A lone tyrosine lay among phenylalanines, leucines and charged side chains on a largely helical face of the ribonuclease VapC. That face was the target for an 80-residue helical minibinder. None of the binders we will look at was made or tested, and their structures and binding effects are all predictions.

The target sequence: MMAGQIYLADTSVYVLQGRHATVRRRFESLLTEGRLAACQMTSLEFLNNAPHPKGYEILWQALRGHRWLDVTAAAMDRALAVHRMLAADSQHRNFRLPDLIIAATAEEHGVTVLHYDADYDRISAVTGQPTEWVAPKGTL

The starting binder: GSEEELERARNYKAWHRALWRAIPGFGMDDPEESAEYINMGIAILRELADRGLVPEAPDILEKVIDVKAEKQAREAAARQ

A model of the two together, with the target as the first chain:
Amino acid sequence: MMAGQIYLADTSVYVLQGRHATVRRRFESLLTEGRLAACQMTSLEFLNNAPHPKGYEILWQALRGHRWLDVTAAAMDRALAVHRMLAADSQHRNFRLPDLIIAATAEEHGVTVLHYDADYDRISAVTGQPTEWVAPKGTL
Amino acid sequence: GSEEELERARNYKAWHRALWRAIPGFGMDDPEESAEYINMGIAILRELADRGLVPEAPDILEKVIDVKAEKQAREAAARQ
Repeated sequence: MMAGQIYLADTSVYVLQGRHATVRRRFESLLTEGRLAACQMTSLEFLNNAPHPKGYEILWQALRGHRWLDVTAAAMDRALAVHRMLAADSQHRNFRLPDLIIAATAEEHGVTVLHYDADYDRISAVTGQPTEWVAPKGTL
Repeated sequence: GSEEELERARNYKAWHRALWRAIPGFGMDDPEESAEYINMGIAILRELADRGLVPEAPDILEKVIDVKAEKQAREAAARQ
């Protein structure tokens, strides 16, 4: 059996799957197929949305269905190098630091960032790594 | 793996899919569609719990029900 492409989902995907049936169907398909990944950074951002302890534990269990990808020291070094590349054009302050870490983690593990955030296009322009809009830009 | 491992994997797939459906307040814009979707998830969680197929299911189901009830109470209070 040929395995499908693996996606590391940005926080925008988690929000949008609740709002849009087309995203929700894709999200469920990827989760069921074992093609949806999480890492420490995406998990922290997702869990930070929990308003109270019961909600936190529910979200914690929801994350356990994901393929797990570690944020490694190499990924952190890569995020720092990309930050420096962006600084060459004075752009480094225009990015959320979690986005750089998520992108570097996906790059190291050879997986695609799944997102609805134009910052990943800008990161991909620097690194050449694959990133993918969960739905066509501007349609949600 | 073994037949037991495959069955366990199928039960956990059903568990995780149902759990994502049952997460209350996670951005759905249509309250009626959200309620149906959430209730379908809860029904699956209850079946898994009642049949003892996922050890975590009884405890997490209780939390899902509590959070849903708390959200409903807050929404009712806000309308008054």

Binder helix 1 set Trp20 against that tyrosine, target Tyr14. Helix 2 reached target Arg24 and Glu28, while helix 3 ran past target Lys54, Ile58 and Gln61. Every mutation was made in the binder, on the running best, which at first was the starting design.

## Variant 1: position 23

With Ile23 to Val, predicted affinity fell. Both side chains rested against target Leu59 from helix 1, but valine is one carbon smaller and probably filled the space less well. Isoleucine stayed.

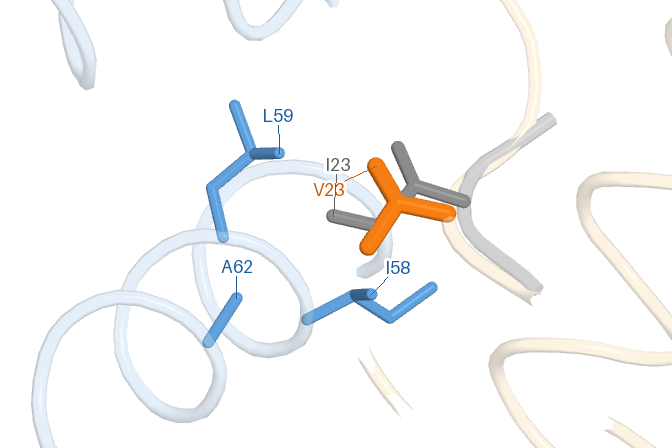
Ile23 to Val near target Ile58, Leu59 and Ala62, with the old side chain gray, the new one orange and target residues blue. Here and below, any dashes link polar atoms that lie close in one sampled model; the text goes by what most predictions agree on, which may be fewer bonds.

## Variant 2: positions 19 and 37

Leu19 to Asn with Tyr37 to Gln gave a far poorer predicted binder. Leu19 in helix 1 had lain against target Gln61 and Ala62, while Tyr37 in helix 2 had met Arg24 and hydrogen-bonded to Glu28. The variant could not be placed reliably and was dropped. Either mutation might have removed useful packing.

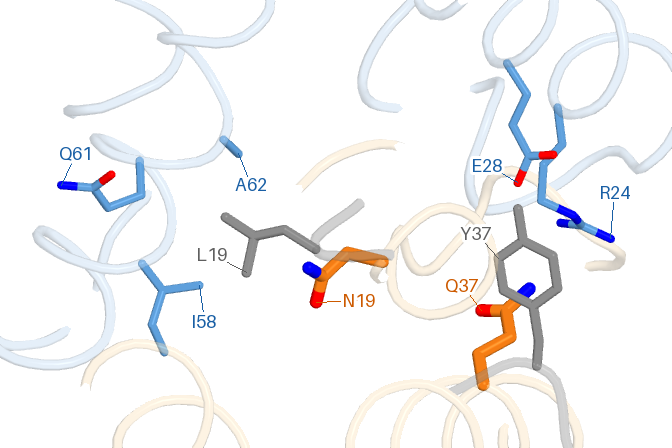
Leu19 to Asn and Tyr37 to Gln, laid onto the earlier pose, with target Arg24, Glu28, Gln61 and Ala62.

## Variant 3: position 60

Ile60 to Arg had a strongly negative predicted effect and was discarded. This helix 3 isoleucine had leaned on target Gln61, and with arginine no dependable binding arrangement emerged. A long, charged side chain may have suited that spot poorly.

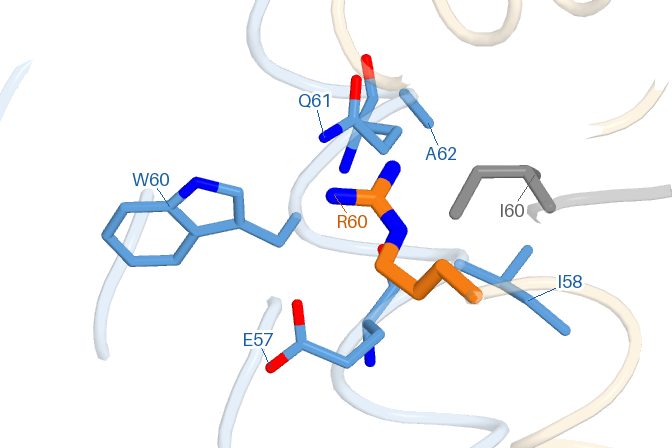
Ile60 to Arg, overlaid on the earlier pose beside target Glu57, Ile58 and Gln61.

## Variant 4: positions 33 and 60

When Glu33 to Tyr accompanied Ile60 to Gln, predicted affinity fell sharply, and neither was kept. Glu33 in helix 2 had made no lasting target contact, so suspicion fell on replacing the isoleucine beside target Gln61. The variant's position was uncertain, however, and the two effects could not be separated.

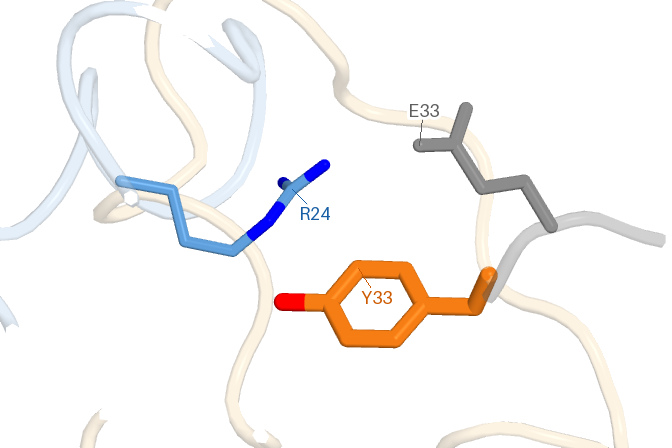
Glu33 to Tyr, superimposed on the earlier pose near target Arg24.

## Variant 5: position 28

Met28 to Gln left predicted affinity about the same. In this binder loop, methionine had only grazed target Gly18, whereas glutamine hydrogen-bonded to its backbone. The bond may merely have replaced one to water, and the running best stood.

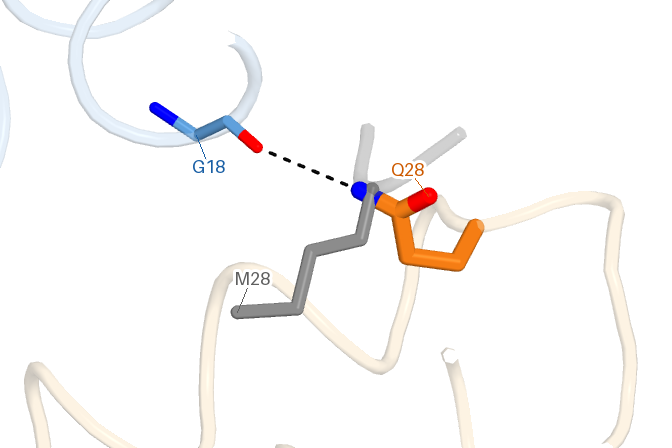
Met28 to Gln beside target Gly18, with the old binder laid onto the new pose.

## Variant 6: position 20

The Trp20 to Ser variant was expected to be a much weaker binder. Tryptophan had nestled among target Tyr14, Gln17, Phe27, Leu31, Phe46, Ala62 and His66, and hydrogen-bonded to the Ala62 backbone. Serine yielded no convincing complex, presumably because it was too small to fill this largely hydrophobic pocket. Tryptophan remained.

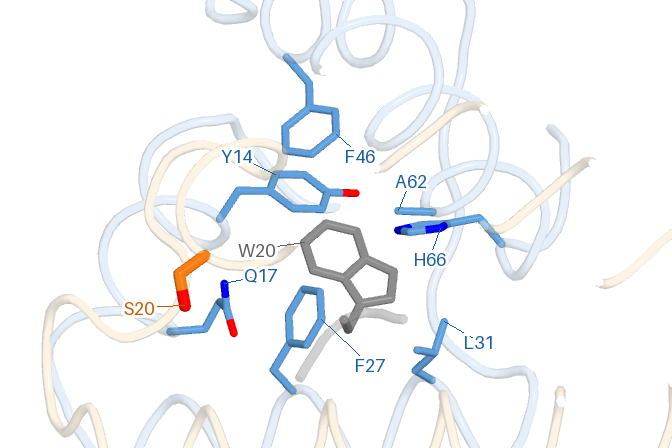
Trp20 to Ser on the earlier pose, among target Tyr14, Phe27, Leu31, Phe46, Ala62 and His66.

## Variant 7: position 56

Glu56 to Leu, in helix 3, made a far poorer predicted binder and was set aside. Glutamate had merely brushed target Gln61, yet the variant had no reliable placement. The contacts did not explain so large a loss.

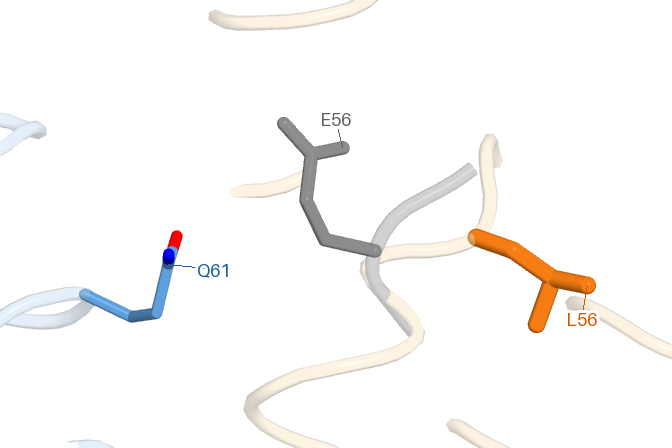
Glu56 to Leu, overlaid on the earlier pose near target Gln61.

## Variant 8: position 19

Predicted affinity fell steeply with Leu19 to Lys, so leucine stayed. No trustworthy complex remained to inspect. Leucine had fitted against target Gln61 and Ala62, and lysine would probably have paid a price for bringing its charge out of water there.

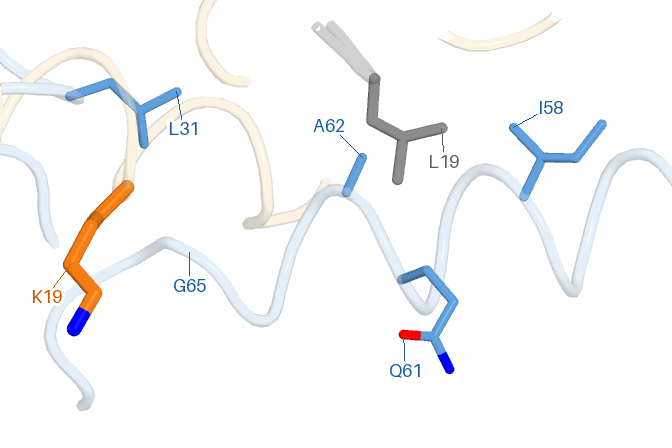
Leu19 to Lys, laid onto the earlier pose with target Ile58, Gln61 and Ala62.

## Variant 9: position 63

For Lys63 to Ile, the predicted effect was strongly negative, and the running best held. From helix 3, lysine had stretched along target Lys54, Glu57 and Ile58. The variant found no clear binding position, perhaps because isoleucine lacked the reach, or a positive charge near Glu57.

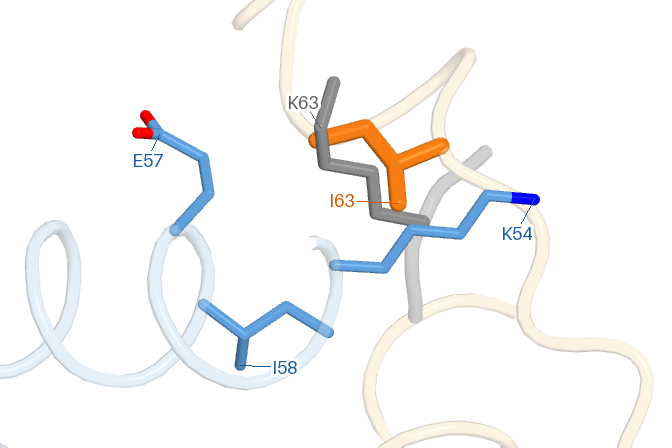
Lys63 to Ile, with target Lys54, Glu57 and Ile58.

## Variant 10: positions 26 and 60

Phe26 to Asp plus Ile60 to Lys produced a much poorer predicted binder, which had no credible pose and was dropped. Phe26 in helix 1 had lacked a steady target contact, though it might have supported the binder's fold. Losing isoleucine beside target Gln61 echoed variant 3, but either mutation could have contributed.

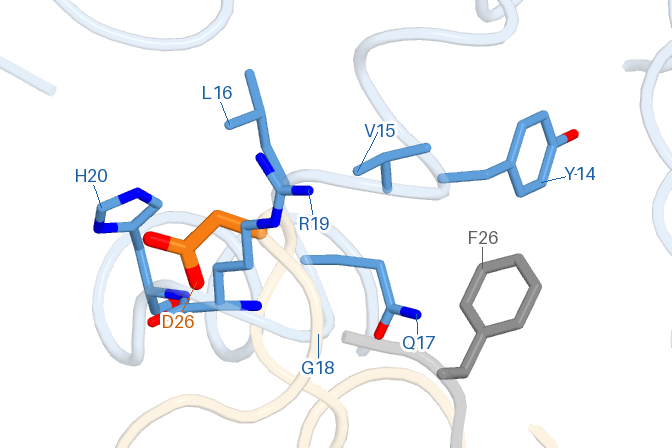
Phe26 to Asp on the earlier pose, beside target Tyr14 through His20.

## Variant 11: positions 19 and 60

With Leu19 to Phe and Ile60 to Val, the modelled interface deteriorated badly. Phe19 left target Gln61 for Phe46, Ile58 and Leu59, still touching Ala62, while Val60 scarcely reached Gln61.

The binder shifted, and its Tyr12 gained contacts with target Gln61, Arg64 and Gly65. But Trp20 lost its bond to target Ala62 and its contact with His66, and Tyr37 left target Arg24. The new contacts apparently did not make up for these, and the pair was discarded.

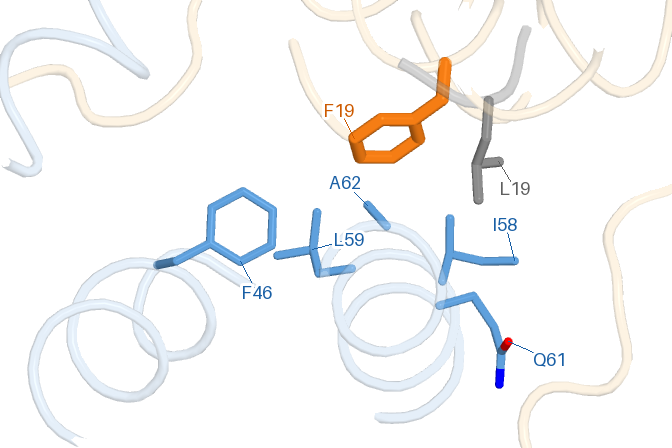
Leu19 to Phe, among target Phe46, Ile58, Leu59, Gln61 and Ala62.

## Variant 12: positions 29 and 67

Asp29 to Tyr with Val67 to Ser was expected to give a far weaker binder, and neither was retained. Asp29, in a loop, had skimmed target Arg19, while Val67 in helix 3 had touched His52, Lys54 and Ile58. Lost nonpolar packing was one plausible cause, but there was no dependable model to check it against.

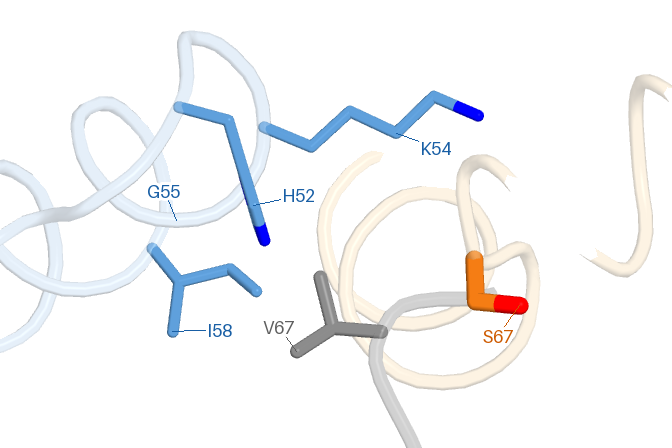
Val67 to Ser, overlaid on the earlier pose near target His52, Lys54 and Ile58.

## Variant 13: positions 19 and 37

Leu19 to Gln and Tyr37 to Gln together had a large negative predicted effect and were dropped. As in variant 2, placement was uncertain. A longer amide seemed no substitute for leucine against target Gln61 and Ala62, although the missing tyrosine again clouded the cause.

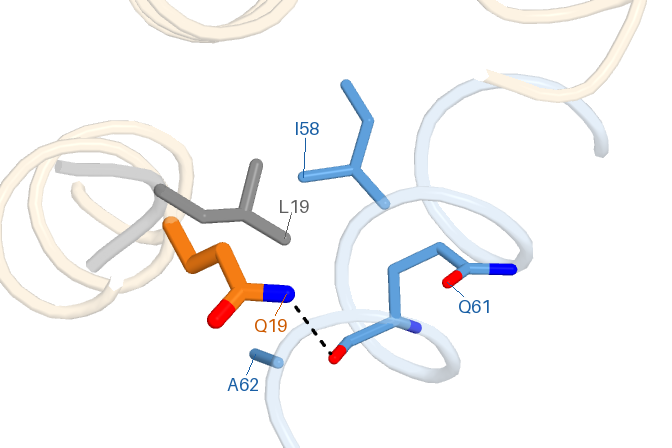
Leu19 to Gln, with target Ile58, Gln61 and Ala62.

## Variant 14: positions 1 and 15

With Gly1 to Ser and Trp15 to Phe, predicted affinity rose. Position 1 made no steady target contact either way, and both rings at position 15, in helix 1, only grazed target Gln61. Elsewhere, binder Arg17 settled against target Glu28, perhaps reflecting a small adjustment of that helix. Neither mutation could be credited alone, and both entered the running best.

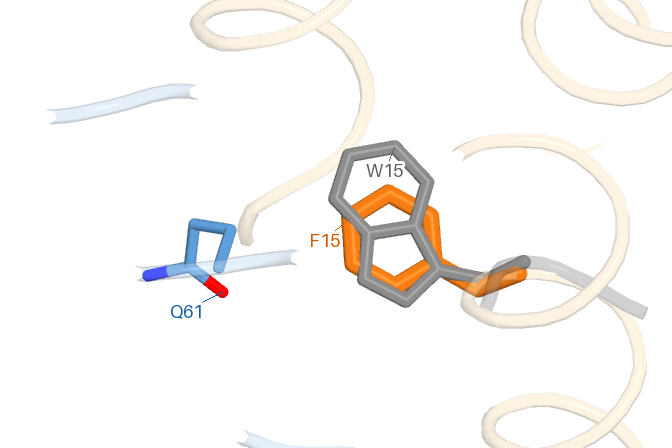
Trp15 to Phe, beside target Gln61.

## Variant 15: positions 16 and 28

The predicted effect of His16 to Tyr with Met28 to Gln was roughly neutral, so neither carried forward. In helix 1, tyrosine lay against target Arg64 and Gly65 as histidine had, and position 28 still skimmed Gly18, Arg19 and Arg24. Binder Arg17 gained contact with target Thr32, while Lys63 lost contact with target Lys54.

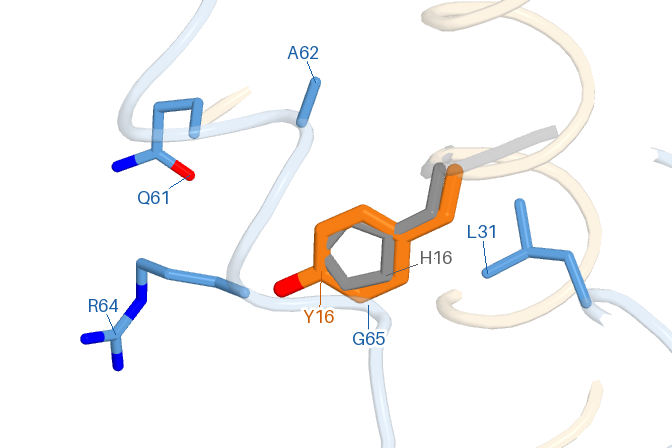
His16 to Tyr, near target Arg64 and Gly65.

## Variant 16: position 28

Met28 to Leu gave a comparable predicted binder, and methionine stayed. Light contacts with target Gly18, Arg19 and Arg24 became equally light ones with Gln17 and Arg19, suggesting that this loop position contributed little.

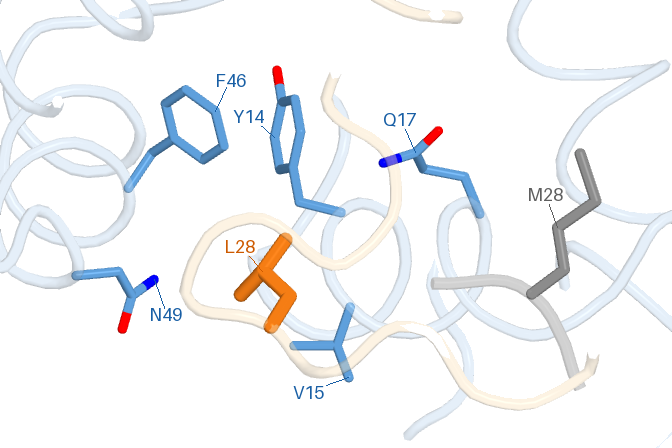
Met28 to Leu near target Tyr14, Gln17 and Phe46, with the old binder laid onto the new pose.

## Variant 17: position 17

After Arg17 to Lys, the modelled interface improved, and this became the running best. Lysine kept the charge in helix 1 but only brushed target Glu28, and Tyr37 lost its hydrogen bond to that glutamate. Meanwhile, binder Lys13 bonded to the backbone of target Thr32, Phe15 closed onto target Gln61, and Pro24 met target Gly18. The slimmer side chain may have let the helix sit more snugly.

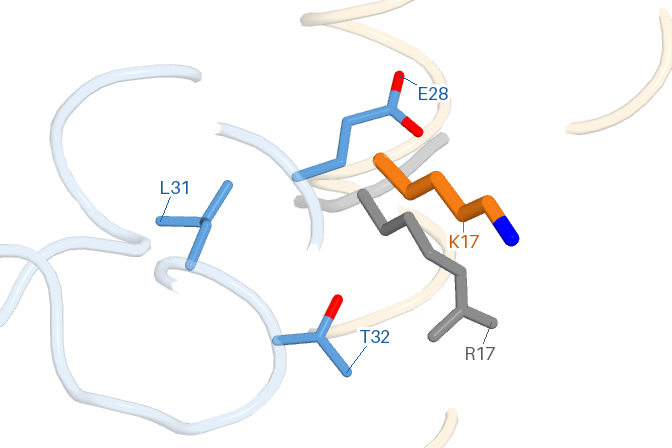
Arg17 to Lys, with target Glu28, Leu31 and Thr32.

## Variant 18: positions 20 and 60

Trp20 to Tyr with Ile60 to Leu made a far poorer predicted binder and was not kept. Tyrosine stayed in the pocket and hydrogen-bonded to target His66, but lost Gln17 and the Ala62 backbone bond. Leu60 touched target Ile58 as well as Gln61.

Binder Phe26 moved from target Ile58 to Tyr14 and Phe46, and Asp29 formed a salt bridge with target Arg19, while Phe15 and Pro24 lost their packing. A less well filled pocket was a plausible cause, though neither mutation was isolated.

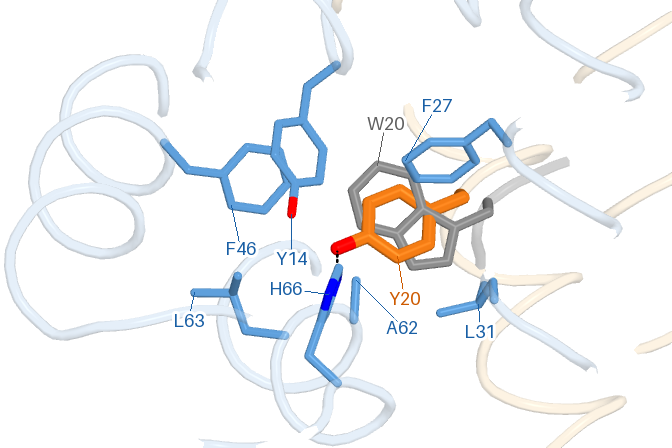
Trp20 to Tyr, among target Tyr14, Phe27, Phe46, Ala62 and His66.

## What the predictions favored

The overall best was variant 17, carrying Gly1 to Ser, Trp15 to Phe and Arg17 to Lys. It was a far better predicted binder than the start, with a confidently modelled interface.

Its sequence: SSEEELERARNYKAFHKALWRAIPGFGMDDPEESAEYINMGIAILRELADRGLVPEAPDILEKVIDVKAEKQAREAAARQ

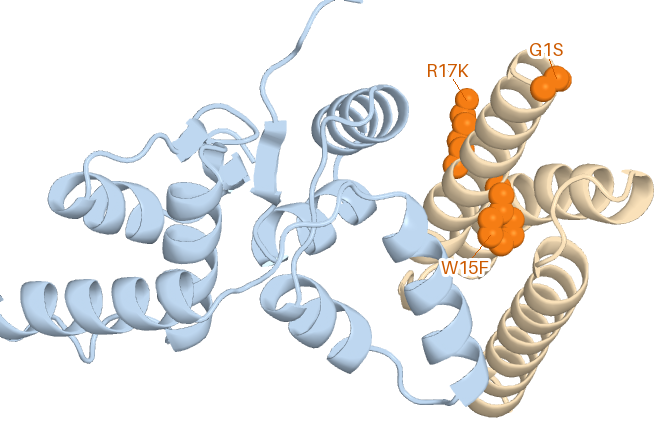
The final complex, with the target pale blue, the binder pale orange and side chains that differ from the start as orange spheres.

So what did this target want? The predictions favored a hydrophobic center on binder helix 1: tryptophan at 20 to fill the aromatic pocket and bond to the target's Ala62 backbone, leucine at 19, and isoleucine rather than valine at 23. On helix 3, nonpolar Ile60 and Val64 covered target Gln61 and Ile58, with the long Lys63 alongside.

Around that center, binder Arg21 paired with target Glu28, and Asp66 and Glu70 with target Lys54, though none of these was varied. The rings of His16 and Tyr37 lay against target Arg64 and Arg24, respectively. Gains came from conservative changes nearby: lysine at 17, and phenylalanine at 15 in company with serine at the chain's start. Position 28 tolerated both polar and nonpolar replacements.

The predictions argued against shrinking Trp20, putting a positive charge at 19 or 60, or swapping Glu56 or Lys63 for a branched hydrophobic residue. Even hydrophobic replacements at 19 and 60 fared badly in the pairs tried, so the center appeared to need the shape of its side chains as well as their nonpolar character.